A nanobody against a bacterial nucleotidyltransferase

The binder covers two helical stretches of this bacterial nucleotidyltransferase, a patch of small and aliphatic side chains bordered by charged ones. All structures here are computed, and the binding outcomes are judged from them rather than measured.

Target sequence: MAGDQPSPLDTASAQVLRELAVRYGVRDIRVFGSRSRGDARPDSDLDLLVRVDYERGVGRRLVRFCLEASRLLGLRVDVVTERSLDPTLHARILREARALP

Starting nanobody: EVQLVESGGGLVQTGDSLRLSCAASGSISGAILLAWFRQAPGKQRELVARVFGNGGTRYADFAKVRFTISRDTAKQTVYLQMSSLRPEDTAVYYCAVLRSGTTYWGQGTQVTVSS

In silico complex, binder last:
């Protein structure tokens, strides 16, 4: 039986992101970039594609999510939404994005 | 609500060991993450060590040989055992607990390592 594809993030770190996501109104977190391909270094950025409800204060909440996640995980966390993506990158990032474990 | 109080800091010499404690006023049994951070003068607060809800631990590179994080849930306490202390370890050490979506921070304990 073939083994499972390596997760883009360990389950403990994923749980931290889930806890923070509830607080800051962030949904559907997926990992893209080098960590989704399984070739990231331990200090590689964590690139996240997320969904949010576009209501008053969403920008502030995303910044707080990103800062707190970076602090608690000990790495740079970058967050994008589908709305913020350049259309030419949209299809590639969506294809490469993987759900949290 | 969880209130955290660090203790065990002090002035020590290079090469000494020191054990920091972080006493919680509430339960930490449901915490997703328990961590120690430090902040040296003029620098940003940095992660030292983490213990996750599943018991796994992770350390910053500077700490992984010399420091050990642990917890005692019966005593609602998180520990940082520090060995082979160096002047560059001089900082205020803070504990942090992530529980129910909120990160709680202590007020810190000073560690000063003289050469």
């Amino acid at each position: 039986m073939a083994g499972d594809q390596p997760s883009p993030l360990d389950t403990a770190s994923a749980q931290v992101l889930r806890e923070l996501a509830v607080r800051y109104g962030v949904r559907d977190i997926r990992v893209f970039g080098s960590r989704s391909r399984g070739d990231a270094r331990p200090d590689s950025d964590l690139d996240l594609l997320v969904r949010v409800d576009y209501e008053r204060g969403v920008g502030r909440r995303l910044v707080r999510f990103c800062l707190e996640a970076s602090r608690l995980l000990g790495l740079r966390v970058d967050v994008v939404t589908e709305r913020s993506l350049d259309p030419t990158l949209h299809a590639r990032i969506l294809r490469e994005a993987r759900a949290l474990p | 609500e969880v209130q955290l109080v660090e203790s065990g800091g002090g002035l020590v010499q290079t090469g000494d060991s020191l054990r920091l404690s972080c006493a919680a006023s509430g339960s930490i049994s449901g915490a997703i993450l328990l961590a120690w951070f430090r902040q040296a003068p003029g620098k940003q607060r940095e992660l030292v060590a983490r213990v996750f809800g599943n018991g796994g631990t992770r350390y910053a590179d500077f700490a992984k040989v010399r420091f050990t994080i642990s917890r005692d849930t019966a005593k609602q306490t998180v520990y940082l055992q520090m060995s082979s202390l160096r002047p560059e370890d001089t900082a205020v050490y803070y504990c942090a607990v992530l529980r129910s979506g909120t990160t709680y921070w202590g007020q810190g304990t000073q560690v000063t390592v003289s050469s």

Numbering runs sequentially along each chain, with no antibody scheme. At the start, the binder's CDR1 and CDR2 lie against target Ala12, Gln15, Val16, Leu72 and Leu73, with a salt bridge to Asp10. CDR3 hydrogen bonds to target Glu19, Arg23 and Glu68, while framework Phe37 rests on target Arg71 and Leu72. Each step alters the parent, meaning the best design so far.

The first step combines I32A in CDR1 with F52L in CDR2, and the predicted result is a large gain in binding. Ile32 lay across target Gln15, Val16 and Glu19, whereas alanine touches only Val16. Leu52 keeps target Ala12 and trades Val16 for Ser13. Binder Leu33 now reaches Val16, and Asn54 reaches Ala12. Binder Arg50 loosens its hold on target Leu72 and Leu73, and Arg58 gives up the Asp10 salt bridge for the backbone of Pro42. Smaller side chains may let the helix seat better, though neither change can take the credit alone. Both are carried forward.

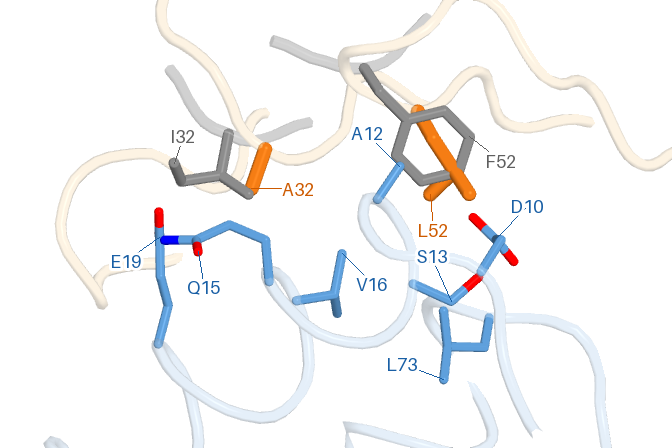
I32A and F52L near target Ala12, Ser13 and Val16, with old side chains gray, new ones orange and target residues blue. Each close-up shows one of several predicted models, with close polar atoms joined by dashes; the discussion ignores those that don't recur across predictions.

L33Y in CDR1 with G53E in CDR2 produces much looser predicted binding than the parent, and no reliable pose. Leu33 bridges target Val16 and Leu72, while Gly53 only grazes Ala12. Tyrosine may be too large between the helices, or glutamate may be unwelcome on the side carrying target Asp10.

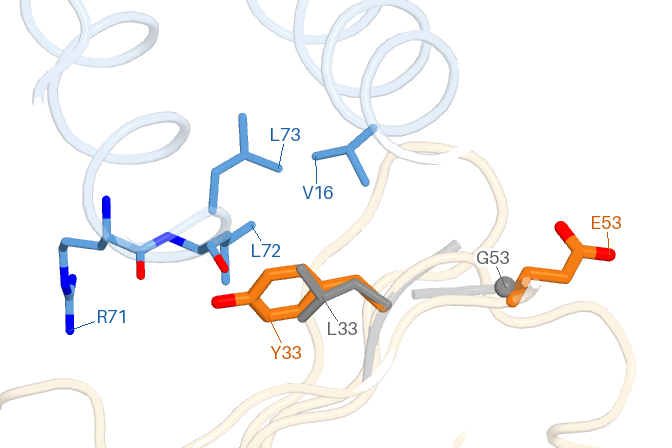
The L33Y, G53E variant laid onto the parent's pose, beside target Val16, Leu72 and Leu73.

With L52I, the modelled complex seems far more loosely bound and has no dependable arrangement. Leucine sits against target Ala12 and Ser13. Isoleucine is the same size and similarly hydrophobic but branches nearer the backbone, which suggests that shape matters here.

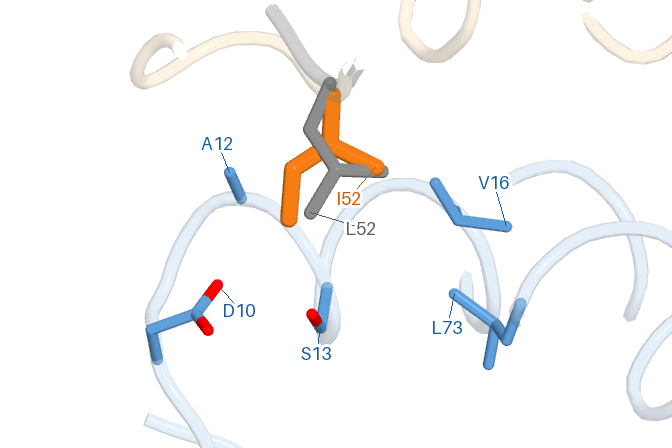
L52I beside target Ala12, Ser13 and Val16.

Judged against the parent, the hold of the CDR3 variant S100V, G101R is predicted to be much looser. Both original residues hydrogen bond through their backbones to target Glu19, and the variant cannot be placed with confidence. Arginine might seem a natural partner for glutamate, but the bulkier pair may distort the turn that presents those backbone groups.

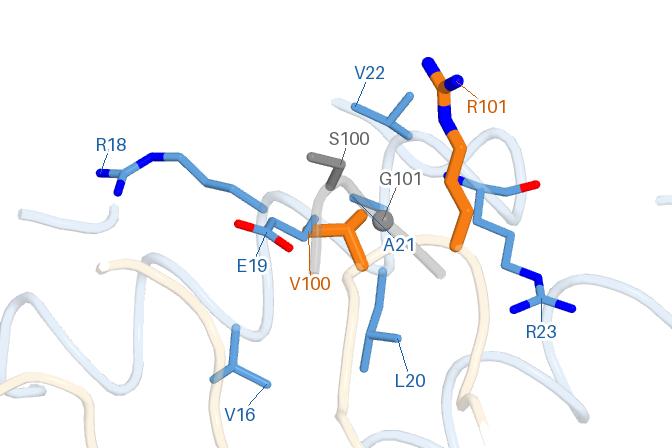
S100V and G101R laid onto the parent's pose, near target Glu19, Val22 and Arg23.

With R58K in CDR2, the binder is expected to bind more tightly. Arginine hydrogen bonded to the backbones of target Pro42 and Leu73 and lay against Gly74 and Leu75. Lysine keeps just the packing. The contacts do not explain the gain, though a slimmer side chain with the same charge may fit this loop more easily. Lys58 joins the parent.

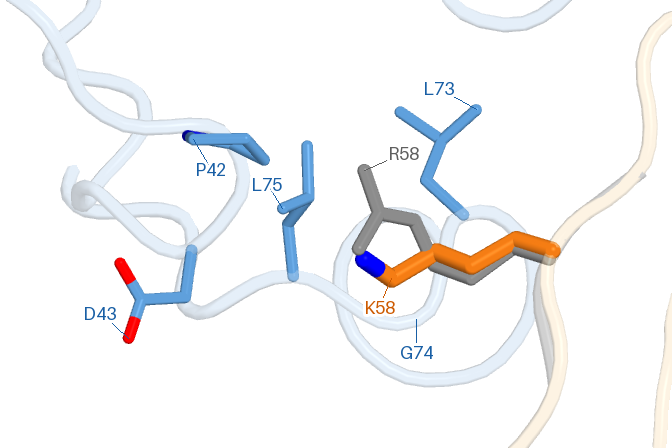
R58K near target Pro42, Leu73, Gly74 and Leu75.

If R99L and G101S are applied to CDR3, predicted binding goes up. Position 99 only brushes target Glu19, before and after. Ser101 keeps glycine's backbone bond to Glu19, adds a hydrogen bond to that residue's own backbone, and packs against Glu19 and Val22. Binder Leu98 also settles against Glu19. The small hydroxyl side chain is the more visible explanation, but the changes are not tested apart. Both enter the parent.

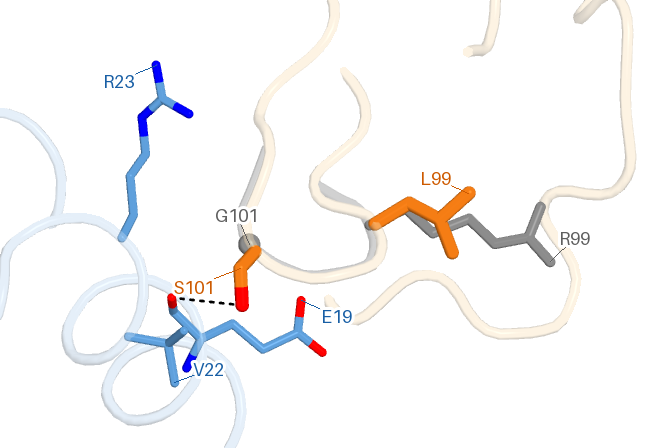
R99L and G101S beside target Glu19, Val22 and Arg23.

The computed verdict on L52Y with G53A in CDR2 is a large loss. Tyrosine contacts target Ala12 and Val16, as the original phenylalanine did, and leaves Ser13. Ala53 skims Gln15 where glycine skimmed Ala12. Binder Ala32 picks up Gln15, and Arg50 regains Leu72 and Leu73. Meanwhile Asn54 loses Ala12, Lys58 loses Gly74, and Ser100 loses its bond to Glu19. The ring may push the binder back toward its starting position, although Ala53 could contribute.

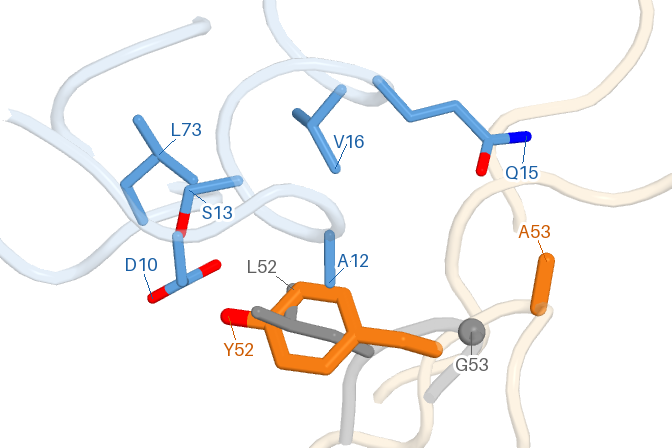
L52Y and G53A near target Ala12, Ser13, Gln15 and Val16.

L34M in CDR1 together with G56I in CDR2 gives much weaker predicted binding, with no settled pose. Neither original residue steadily touches the target, so contacts offer no explanation. A disturbance of the nanobody's own core or CDR2 turn is possible.

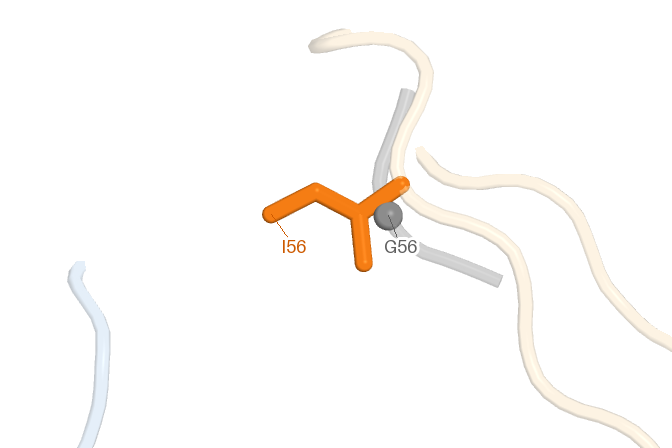
G56I laid onto the parent's pose, with no target residue close enough to be drawn.

With S101P, the predicted complex appears much looser, and its geometry becomes uncertain. Serine engages target Glu19 and Val22. Proline has neither a hydroxyl nor a backbone NH, and it restricts the loop, so it probably cannot reproduce the hydrogen bonding to Glu19.

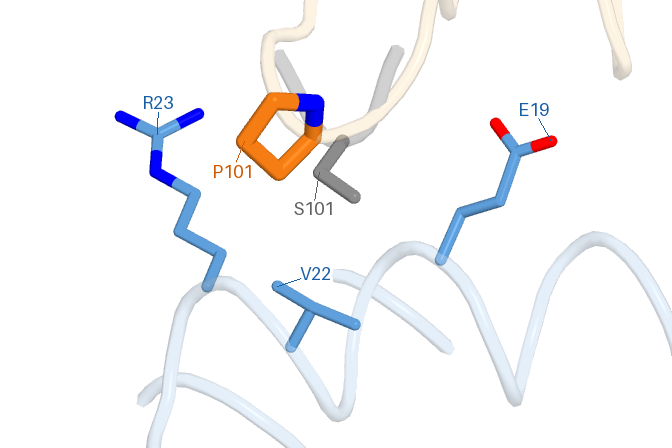
S101P beside target Glu19, Val22 and Arg23.

For A32I in CDR1 with R50K in CDR2, the modelled grip is far looser than the parent's, and no trustworthy pose emerges. Ala32 rests on target Val16, and Arg50 hardly reaches Leu72 and Leu73. Restoring isoleucine may crowd the helix, but the starting design accommodated it, and lysine could be responsible instead.

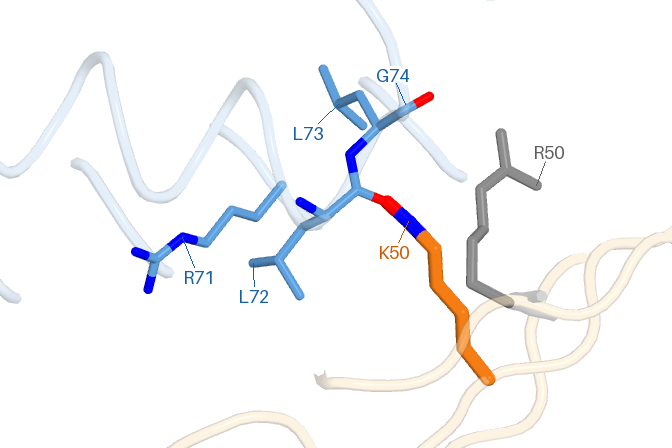
R50K near target Arg71, Leu72 and Leu73.

With T103N in CDR3, the binder is expected to bind much less tightly and finds no clear position. Threonine hydrogen bonds to target Glu68. Asparagine can also donate a hydrogen bond, so the loss suggests that threonine's reach or branched shape matters.

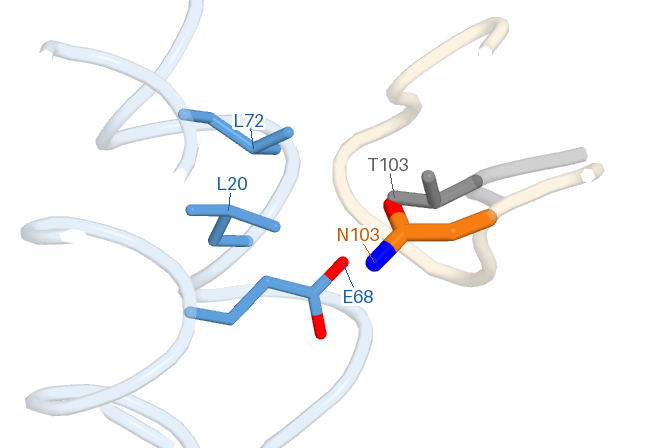
T103N laid onto the parent's pose, near target Leu20, Glu68 and Leu72.

Introducing A32N in CDR1 and L99N in CDR3 sends predicted binding sharply down and leaves the pose unresolved. Alanine meets target Val16, while Leu99 lies at the fringe of Glu19. A polar amide against valine is a plausible cost, though the effect of Asn99 cannot be separated from it.

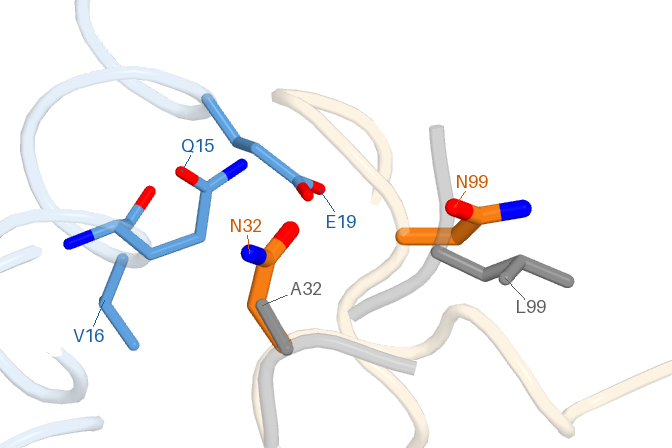
A32N and L99N laid onto the parent's pose, near target Gln15, Val16 and Glu19.

The prediction for L52G is a large loss, without a credible docking arrangement. Removing the side chain presumably leaves a gap over target Ala12 and Ser13 and makes CDR2 more flexible. Smaller is not always better at this position.

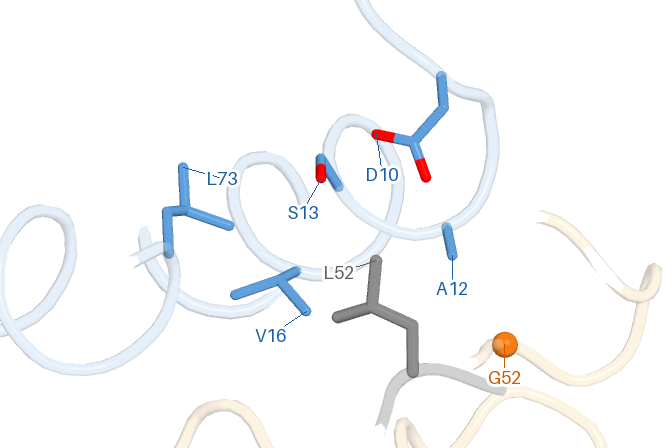
L52G beside target Ala12, Ser13 and Val16.

R50F in CDR2 with S100N in CDR3 yields far looser computed binding and no convincing complex. Arg50 is at the margin of target Leu72 and Leu73, and the Ser100 backbone bonds to Glu19. A ring might seem suited to those leucines, but it may fit poorly, or asparagine may upset the CDR3 turn.

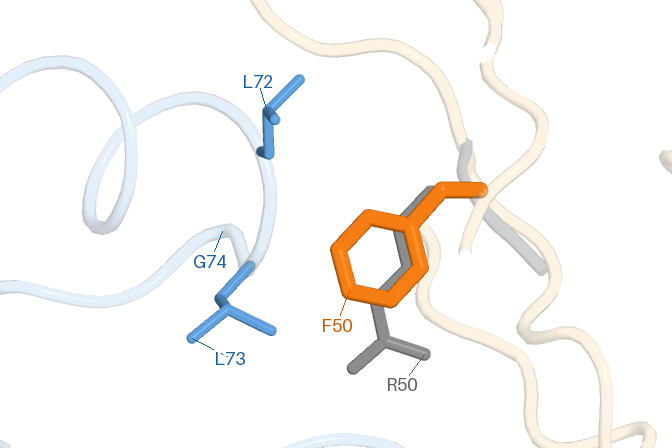
R50F laid onto the parent's pose, near target Leu72, Leu73 and Gly74.

With N54D in CDR2, the modelled complex seems about as tightly bound as the parent. Aspartate keeps asparagine's packing on target Ala12 but brings a negative charge close to Asp10. Any repulsion appears to cost little, perhaps because this edge is exposed to water. The parent retains Asn54.

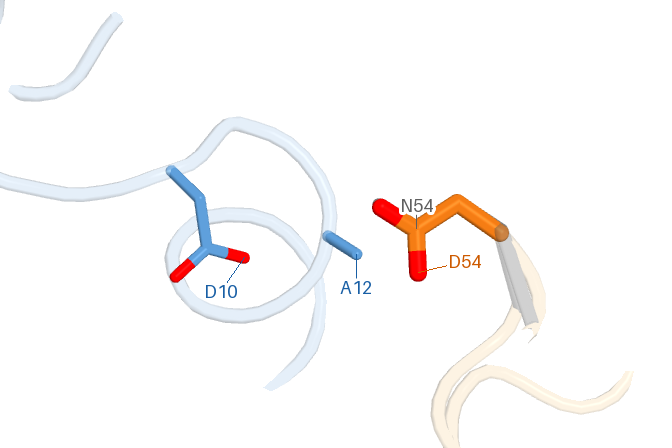
N54D beside target Asp10 and Ala12.

Against the parent, L52N in CDR2 with L99H in CDR3 has a much weaker predicted hold and an ill-defined pose. Asparagine replaces leucine's hydrophobic cover of target Ala12 and Ser13 with a polar group, a likely penalty. Histidine replaces a residue with little contact to Glu19, and its share is unknown.

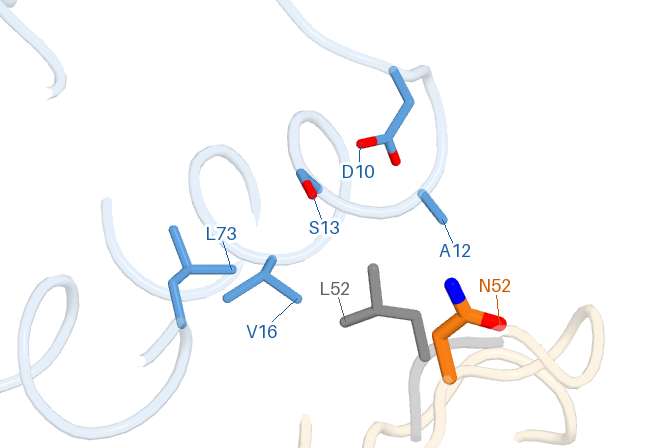
L52N laid onto the parent's pose, near target Ala12, Ser13 and Val16.

The best design overall comes from the sixth step and carries I32A, F52L, R58K, R99L and G101S. Its interface is modelled with confidence, and it is predicted to bind far better than the starting nanobody.

Final sequence: EVQLVESGGGLVQTGDSLRLSCAASGSISGAALLAWFRQAPGKQRELVARVLGNGGTKYADFAKVRFTISRDTAKQTVYLQMSSLRPEDTAVYYCAVLLSSTTYWGQGTQVTVSS

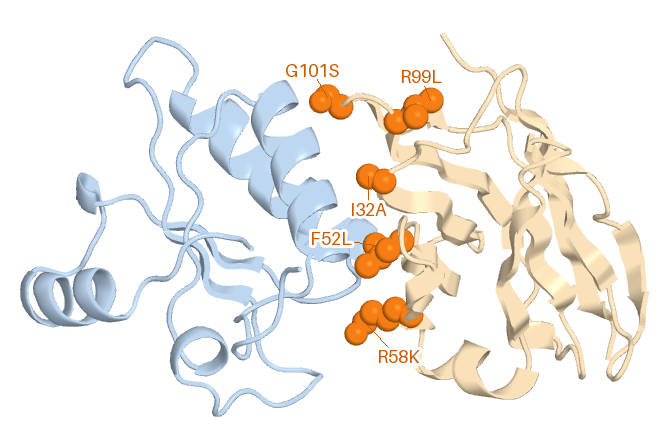
The whole final complex, with the target pale blue, the binder pale orange and side chains that differ from the start as orange spheres.

The predictions favor compact hydrophobic side chains over the target's helices: binder Ala32 on Val16, Leu33 between Val16 and Leu72, Leu52 on Ala12 and Ser13, and Leu98 on Val16, Glu19 and Leu20. Framework Phe37 covers Arg71 and Leu72 in both the starting and final designs. At the acidic edge, they favor small hydroxyl residues in CDR3, with Ser100 and Ser101 engaging target Glu19 and Thr103 engaging Glu68. Lysine is preferred to arginine at binder position 58, beside target Gly74, while position 54 accepts asparagine or aspartate.

The clearest things to avoid are isoleucine or glycine at binder position 52, proline at 101 and asparagine at 103. Extra bulk at 32, 33, 52 or 100 and substitutions at 50 also fare badly in the predictions, although that evidence comes from paired changes.